Substitutions in a nanobody designed against a bacterial acylphosphatase

A tryptophan on a β-strand was the most distinctive residue of the site on this target, a bacterial acylphosphatase. The site ran along that strand, with its mix of polar and nonpolar side chains, and took in a neighbouring helix. The binder was a nanobody (VHH) of 125 residues. All structures and effects on binding described here were computed rather than measured, and may be mistaken.

Target sequence: MDAQSTAEVRAHAFVHGRVQGVGFRNFVLQTARRLGLKGWARNRINGTVEVVAQGPKPAVEALLKALERGPALAYVTQVEVSWETPQPNEQTPFSLRATR

Starting nanobody: QVQLVESGGGSVQAGGSLRLSCAASGSISSINTVGWFRQAPGKEREGVAALLKYFDYTYYANSVKGRFTVSLDNAKNTVYLQMNSLKPEDTALYYCAASSDRDKITLREGFYDYWGQGTQVTVSA

Predicted structure:
Amino acid sequence: MDAQSTAEVRAHAFVHGRVQGVGFRNFVLQTARRLGLKGWARNRINGTVEVVAQGPKPAVEALLKALERGPALAYVTQVEVSWETPQPNEQTPFSLRATR
Amino acid sequence: QVQLVESGGGSVQAGGSLRLSCAASGSISSINTVGWFRQAPGKEREGVAALLKYFDYTYYANSVKGRFTVSLDNAKNTVYLQMNSLKPEDTALYYCAASSDRDKITLREGFYDYWGQGTQVTVSA
Repeated sequence: MDAQSTAEVRAHAFVHGRVQGVGFRNFVLQTARRLGLKGWARNRINGTVEVVAQGPKPAVEALLKALERGPALAYVTQVEVSWETPQPNEQTPFSLRATR
Repeated sequence: QVQLVESGGGSVQAGGSLRLSCAASGSISSINTVGWFRQAPGKEREGVAALLKYFDYTYYANSVKGRFTVSLDNAKNTVYLQMNSLKPEDTALYYCAASSDRDKITLREGFYDYWGQGTQVTVSA
């Protein structure tokens, strides 16, 4: 398997700002599914939106760029990103998880 | 250990450009993220831009998006901050900072372990 042509990357992001209660998770879900990404999103008790996205690097980066804007009612102050080792058991379709 | 030396600061009229450099030396193989911060007189130091070296991934504060660009010259172990369309509000002491932690990018200063001494940027109206 050629690392360049088939490699996946995994990003773990925390979105800060006025990002809960504004349709942010649905925005992420629709965007990630349009991009064909694996992963999930959830609200965090600390007020952030947590997003895990896995797939081809250009698609993951497109999602991360979209997080910087968010849906119309959001006001994003920062997107913190950690890159992780891809998980072989990460599944499609992209999903939402319960608040933690 | 890692030493960071900023250069390229100076005075410029509004609308002008400057390029800051951050040269790294020492145990630089362990550095994954480089950030630029600034502190204006009487204000808290704030993150401006960051670059995650391994993934060539960059992130910018809202106040500088579209005007500032961070880049890396691997051969020289130097990170640049290109500042265009400068405004008087960009006047500050600019710091380069680096982290050896995993592949994380953030503008929070507490994440960064190594800091330069800063270079002054002054933008006149």

Residues are numbered sequentially along each chain, not by an antibody scheme. In the starting model, the nanobody's CDR3 lay along the target strand, with D103 and I105 pairing backbone to backbone with target W83 and V81. From CDR2, F55 and Y57 rested against target W83, and Y59 against target E68 and Q78. In the framework, N62 hydrogen-bonded to the backbone of target V76, and K65 formed a salt bridge with target E68. Each mutant was made from the best design so far and compared with it.

R108Y, in CDR3, was predicted to destabilize the complex greatly. The arginine had lain against target E80 and formed a salt bridge with it. Tyrosine could not supply that charge, but the model found no reliable pose for the mutant, so it was unclear whether the lost charge or the fit of the new side chain was responsible. The starting design was kept.

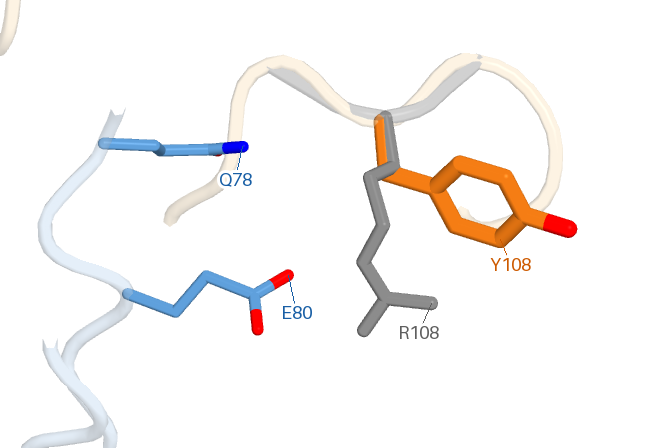
R108Y laid onto the earlier design's pose beside target Q78 and E80, with the old side chain in gray, the new one in orange and the target's residues in blue. The close-ups each come from a single predicted structure, whose polar contacts are dashed; the discussion ignores those that don't recur across predictions.

With D103Y, also in CDR3, predicted binding was much stronger. The aspartate had met target W83 only through a backbone hydrogen bond. Tyrosine kept that bond and added side-chain packing against the tryptophan, and binder Y54 settled against W83 too, while binder F55 lost its backbone hydrogen bond to target K57. An aromatic ring probably suited the broad indole surface better than a small, charged carboxylate. This mutant became the best design so far.

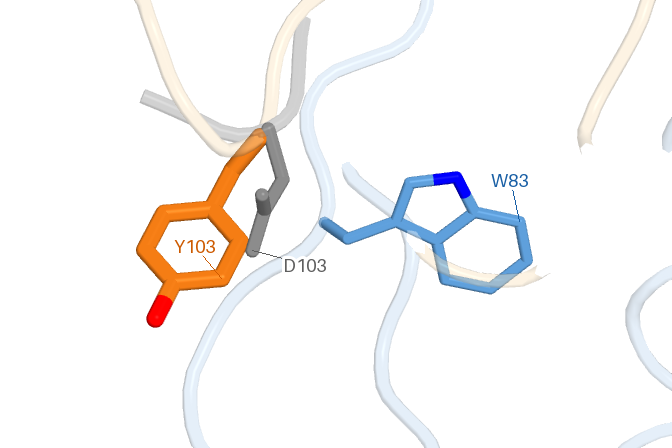
D103Y next to target W83.

L107V, further along CDR3, was predicted to bind far worse. Valine retained the leucine's backbone hydrogen bond to target Q78 and even packed against that residue. However, binder Y59 lost its packing on target E68 and V79, and its hydrogen bond moved from the backbone of V79 to that of target T77. The shorter, β-branched side chain may have changed how the neighbouring tyrosine was seated.

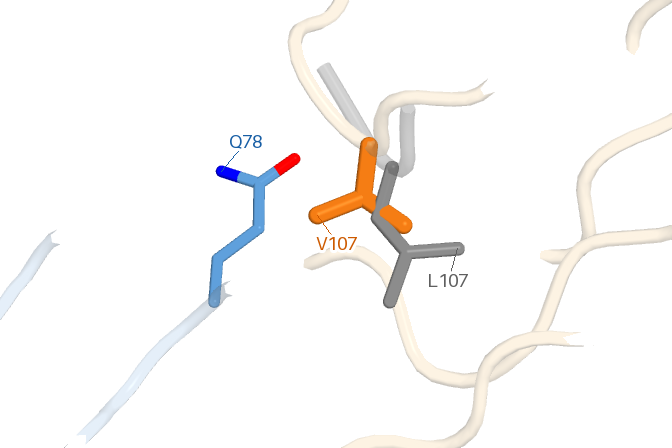
L107V next to target Q78.

L107Q made the nanobody much less likely to bind, by the model. No dependable placement emerged, so the fate of the backbone bond to target Q78 was unknown. Glutamine is close to leucine in size but ends in a polar amide. Together with the valine result, this suggested that the position needed both leucine's shape and its hydrophobicity.

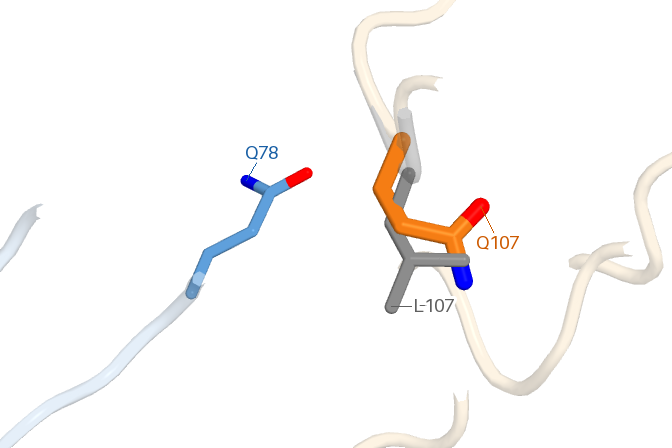
L107Q laid onto the earlier design's pose, with target Q78.

For L52R, in CDR2, predicted binding was far weaker. The leucine had only grazed target W83, and the mutant could not be docked with confidence. So slight a contact did not explain the result, although a long, charged side chain may have been hard to accommodate beside the residues gathered around the tryptophan.

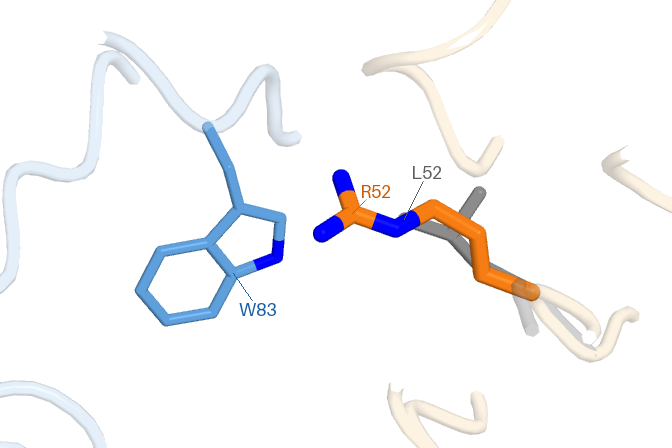
L52R laid onto the earlier design's pose, with target W83.

The CDR3 substitution I105R was predicted to destabilize the complex severely. Isoleucine had paired with target V81 through the backbone and also packed against it. With arginine, the binding pose became uncertain. A β-branched, nonpolar residue favors strand geometry and makes a natural partner for valine, and arginine probably served less well on both counts.

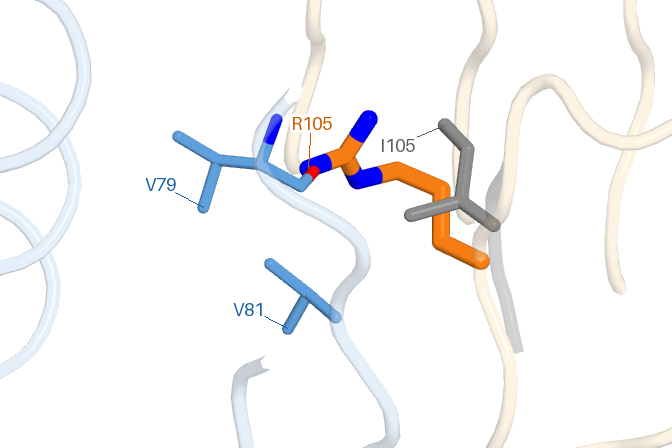
I105R with target V79 and V81.

F55W, in CDR2, was predicted to bind much worse. The tryptophan lay against target V9, K57 and W83, just as the phenylalanine had, so the contacts offered no explanation. The larger ring system may have fitted less comfortably among the same neighbours.

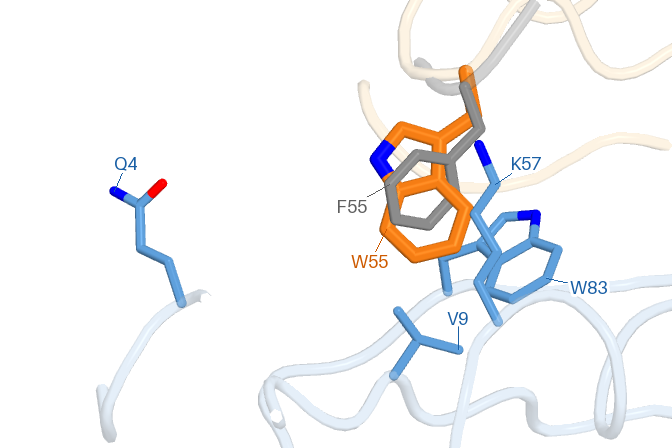
F55W among target Q4, V9, K57 and W83.

Next to it, Y54I gave much weaker predicted binding. The tyrosine had leaned on target W83, whereas isoleucine made no lasting contact with the target. Binder F55 regained its backbone hydrogen bond to target K57 but stopped packing against that residue. A flat ring at position 54 seemed to cover the tryptophan in a way that a shorter, branched side chain could not.

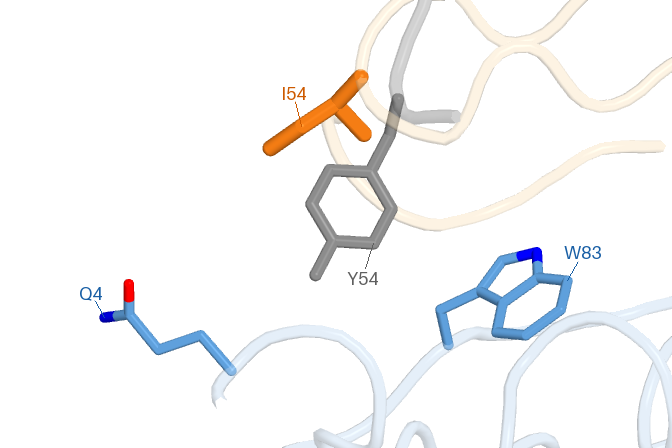
Y54I with target Q4 and W83.

By the model, the CDR2 mutant Y59K was far less likely to bind. The tyrosine had spanned helix and strand, packing against target E68, Q78 and V79 and hydrogen-bonding to the backbone of V79. Lysine could in principle have paired with E68, but no convincing complex was obtained. A flexible, charged chain was probably a poor replacement for a rigid ring with a well-placed hydroxyl.

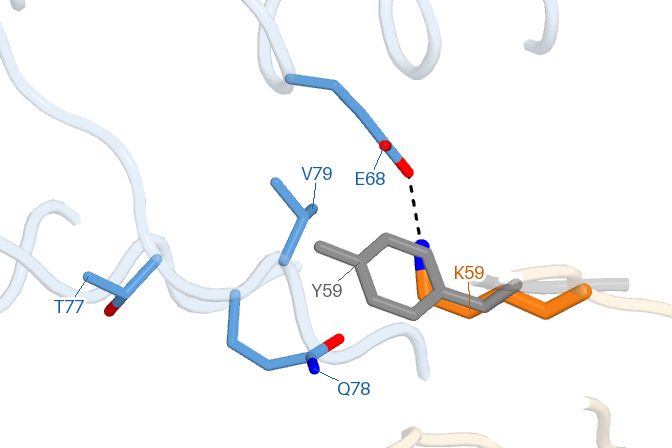
Y59K with target E68, T77, Q78 and V79.

The double mutant I28T/F55M was predicted to bind better. Position 28, in CDR1, had no persistent contact with the target as either residue. Methionine at 55 preserved the packing against target V9, K57 and W83 and restored the backbone hydrogen bond to K57. Its flexible, nonpolar chain may have adapted well to that space, but the substitutions came together and neither could be given the credit. Both were carried forward, alongside D103Y.

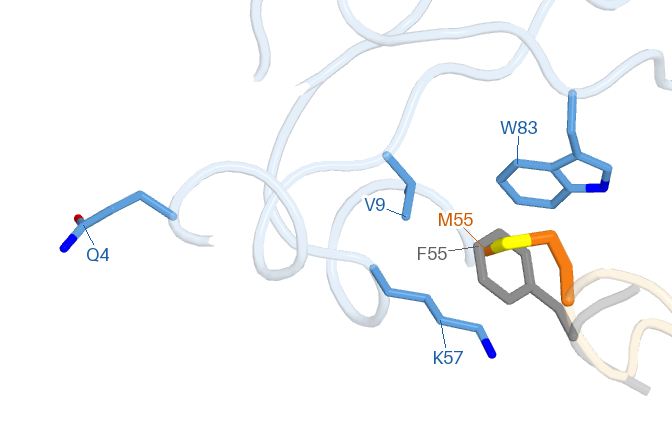
F55M, from the I28T/F55M mutant, among target Q4, V9, K57 and W83.

T106I, in CDR3, was predicted to destabilize the complex by a wide margin. Threonine had hydrogen-bonded to target Q78 and E80 while packing against E80. Isoleucine kept only the packing, and binder R108 no longer lay against E80. Both side chains are β-branched, so the likely loss was the hydroxyl, which had suited this polar face of the strand.

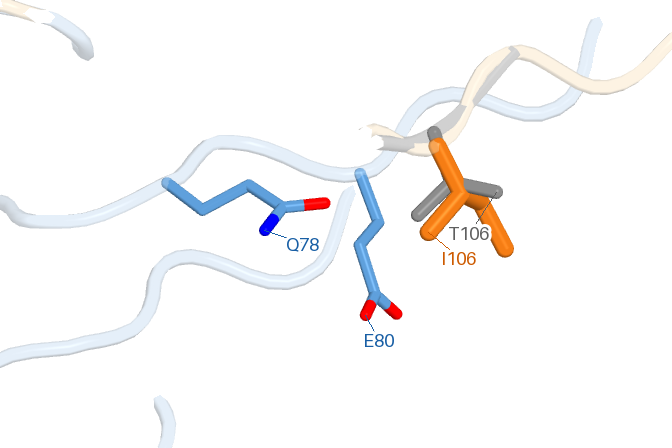
T106I with target Q78 and E80.

R108F was predicted to stabilize the complex. Phenylalanine gave up the arginine's salt bridge to target E80 but packed more widely, across target H16, Q78 and E80, and binder K104 took over the salt bridge. A positive charge at 108 was therefore dispensable in this model. The contrast with R108Y might have reflected a poorly accommodated hydroxyl, but that mutant lacked the substitutions gained since, so the comparison was not direct. R108F joined the best design so far.

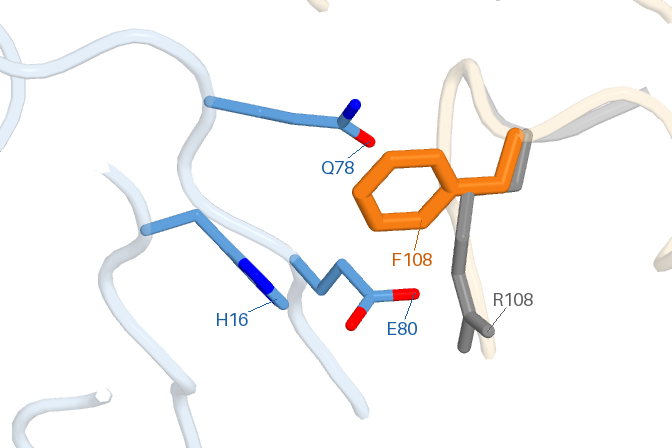
R108F with target H16, Q78 and E80.

The CDR3 double mutant Y103E/L107I had far weaker predicted binding. Before the change, Y103 had packed against target W83 and paired with its backbone, and L107 had made a backbone hydrogen bond to target Q78. Afterwards the model gave no trustworthy pose. Glutamate put an acid back where the aromatic ring had been preferred, and isoleucine introduced β-branching as valine had. Either or both could have been responsible.

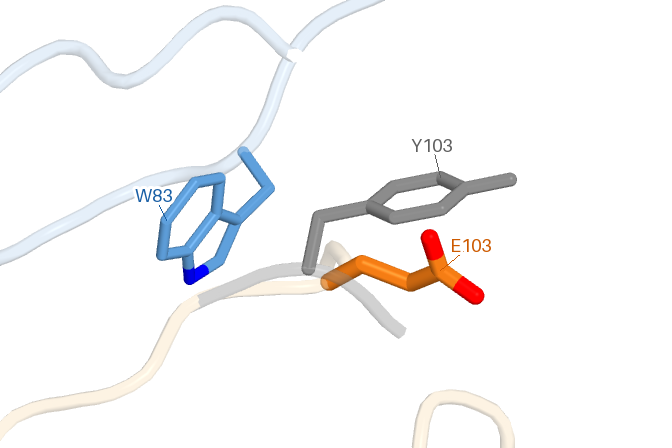
Y103E, from the Y103E/L107I mutant, next to target W83.

L107S was predicted to bind much worse. Serine lost the backbone hydrogen bond to target Q78 and only brushed that residue. The effect reached CDR2, where binder Y57 lost its packing against target V81, and binder Y59 lost both its packing against Q78 and its hydrogen bond to the backbone of target V79. As with valine, Y59 was disturbed, which suggested that leucine helped to hold the binder's own contact residues in position.

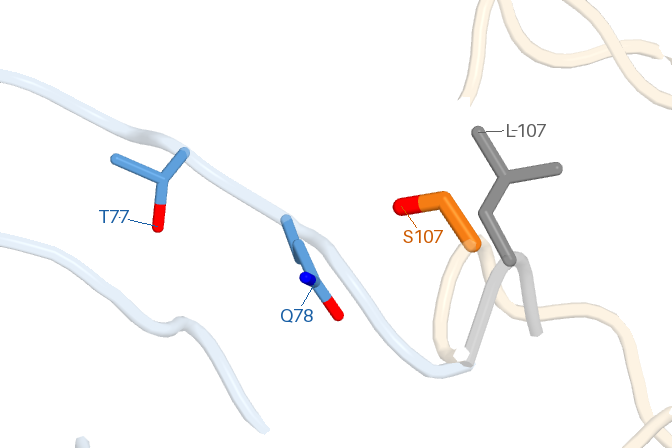
L107S with target T77 and Q78.

Y54F left predicted binding about the same. Phenylalanine made only a glancing contact with target W83, and binder Y103 no longer packed against the tryptophan, yet these losses had no clear cost. Set beside Y54I, the result suggested that the ring at 54 mattered more than its hydroxyl. The tyrosine was retained.

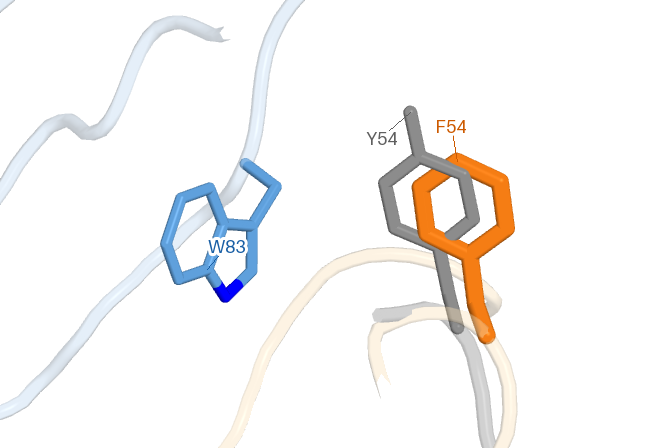
Y54F next to target W83.

With Y57R, in CDR2, the nanobody was much less likely to bind, according to the model. The tyrosine had covered a hydrophobic patch formed by target L64, V81 and W83, and the mutant had no well-defined pose. Arginine probably matched that patch poorly, and it would also have brought a positive charge into the vicinity of target K57.

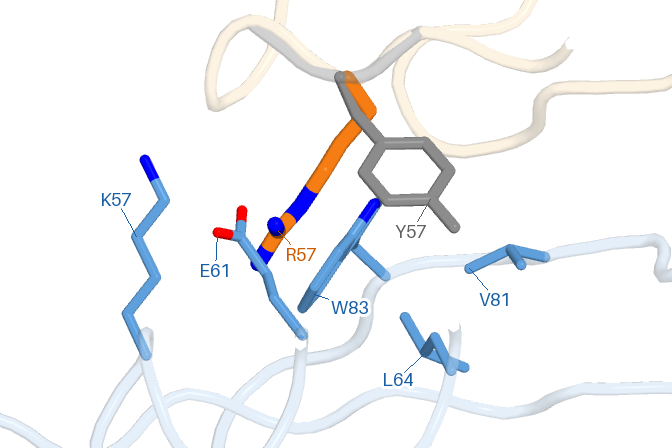
Y57R laid onto the earlier design's pose, with target K57, E61, L64, V81 and W83.

The reversion M55F made no appreciable difference to predicted binding. Phenylalanine packed against target V9, K57 and W83 as methionine had, without the backbone hydrogen bond to K57. Neither methionine nor that bond appeared essential in this background. This cast doubt on F55M as the source of the gain from I28T/F55M, although I28T was never tested alone. Methionine stayed in the design.

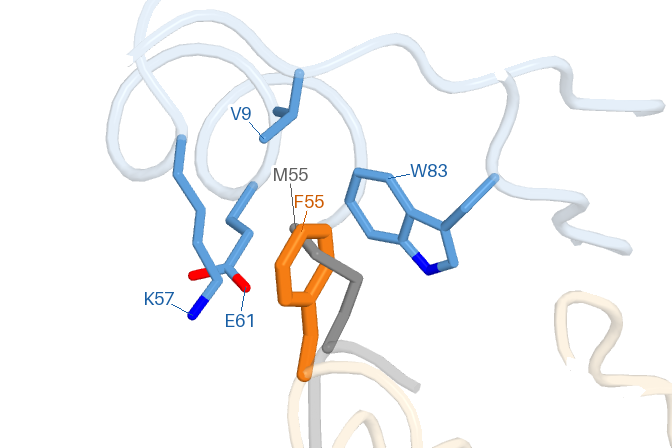
M55F among target V9, K57, E61 and W83.

The best design overall carried I28T/F55M/D103Y/R108F. It was predicted to bind far better than the starting nanobody, and its interface was modelled with confidence.

Final nanobody: QVQLVESGGGSVQAGGSLRLSCAASGSTSSINTVGWFRQAPGKEREGVAALLKYMDYTYYANSVKGRFTVSLDNAKNTVYLQMNSLKPEDTALYYCAASSDRYKITLFEGFYDYWGQGTQVTVSA

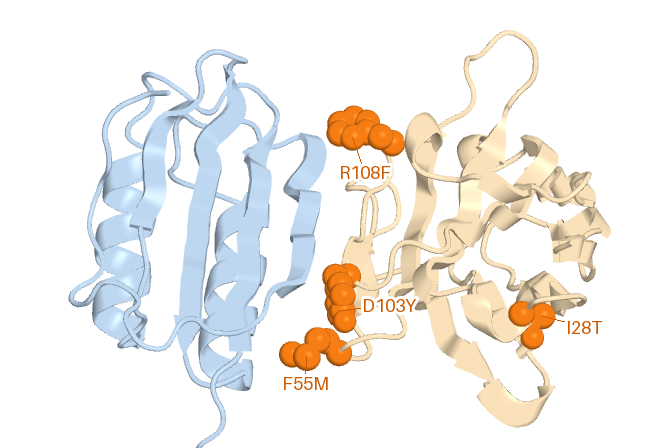
The whole final complex, with the target in pale blue, the binder in pale orange and the side chains that differ from the start as orange spheres.

The predictions favored a binder that paired its CDR3 backbone with the target strand and surrounded target W83 with aromatic and nonpolar side chains. That meant tyrosine at binder positions 57 and 103, tyrosine or phenylalanine at 54, methionine or phenylalanine at 55, and isoleucine at 105 against target V81. Toward target Q78 and E80, they favored a hydrogen-bonding threonine at 106, leucine at 107 and phenylalanine at 108, with binder K104 supplying the salt bridge. Tyrosine at 59 linked the target's helix and strand. Framework residues N62 and K65 kept their polar contacts but were not varied.

The predictions disfavored arginine at 52, 57 or 105, lysine at 59, an acid at 103, isoleucine at 54 or 106, and every replacement tried for L107. Size and shape also appeared to matter among aromatic residues, since tryptophan at 55 and, in the starting background, tyrosine at 108 were both predicted to weaken binding sharply.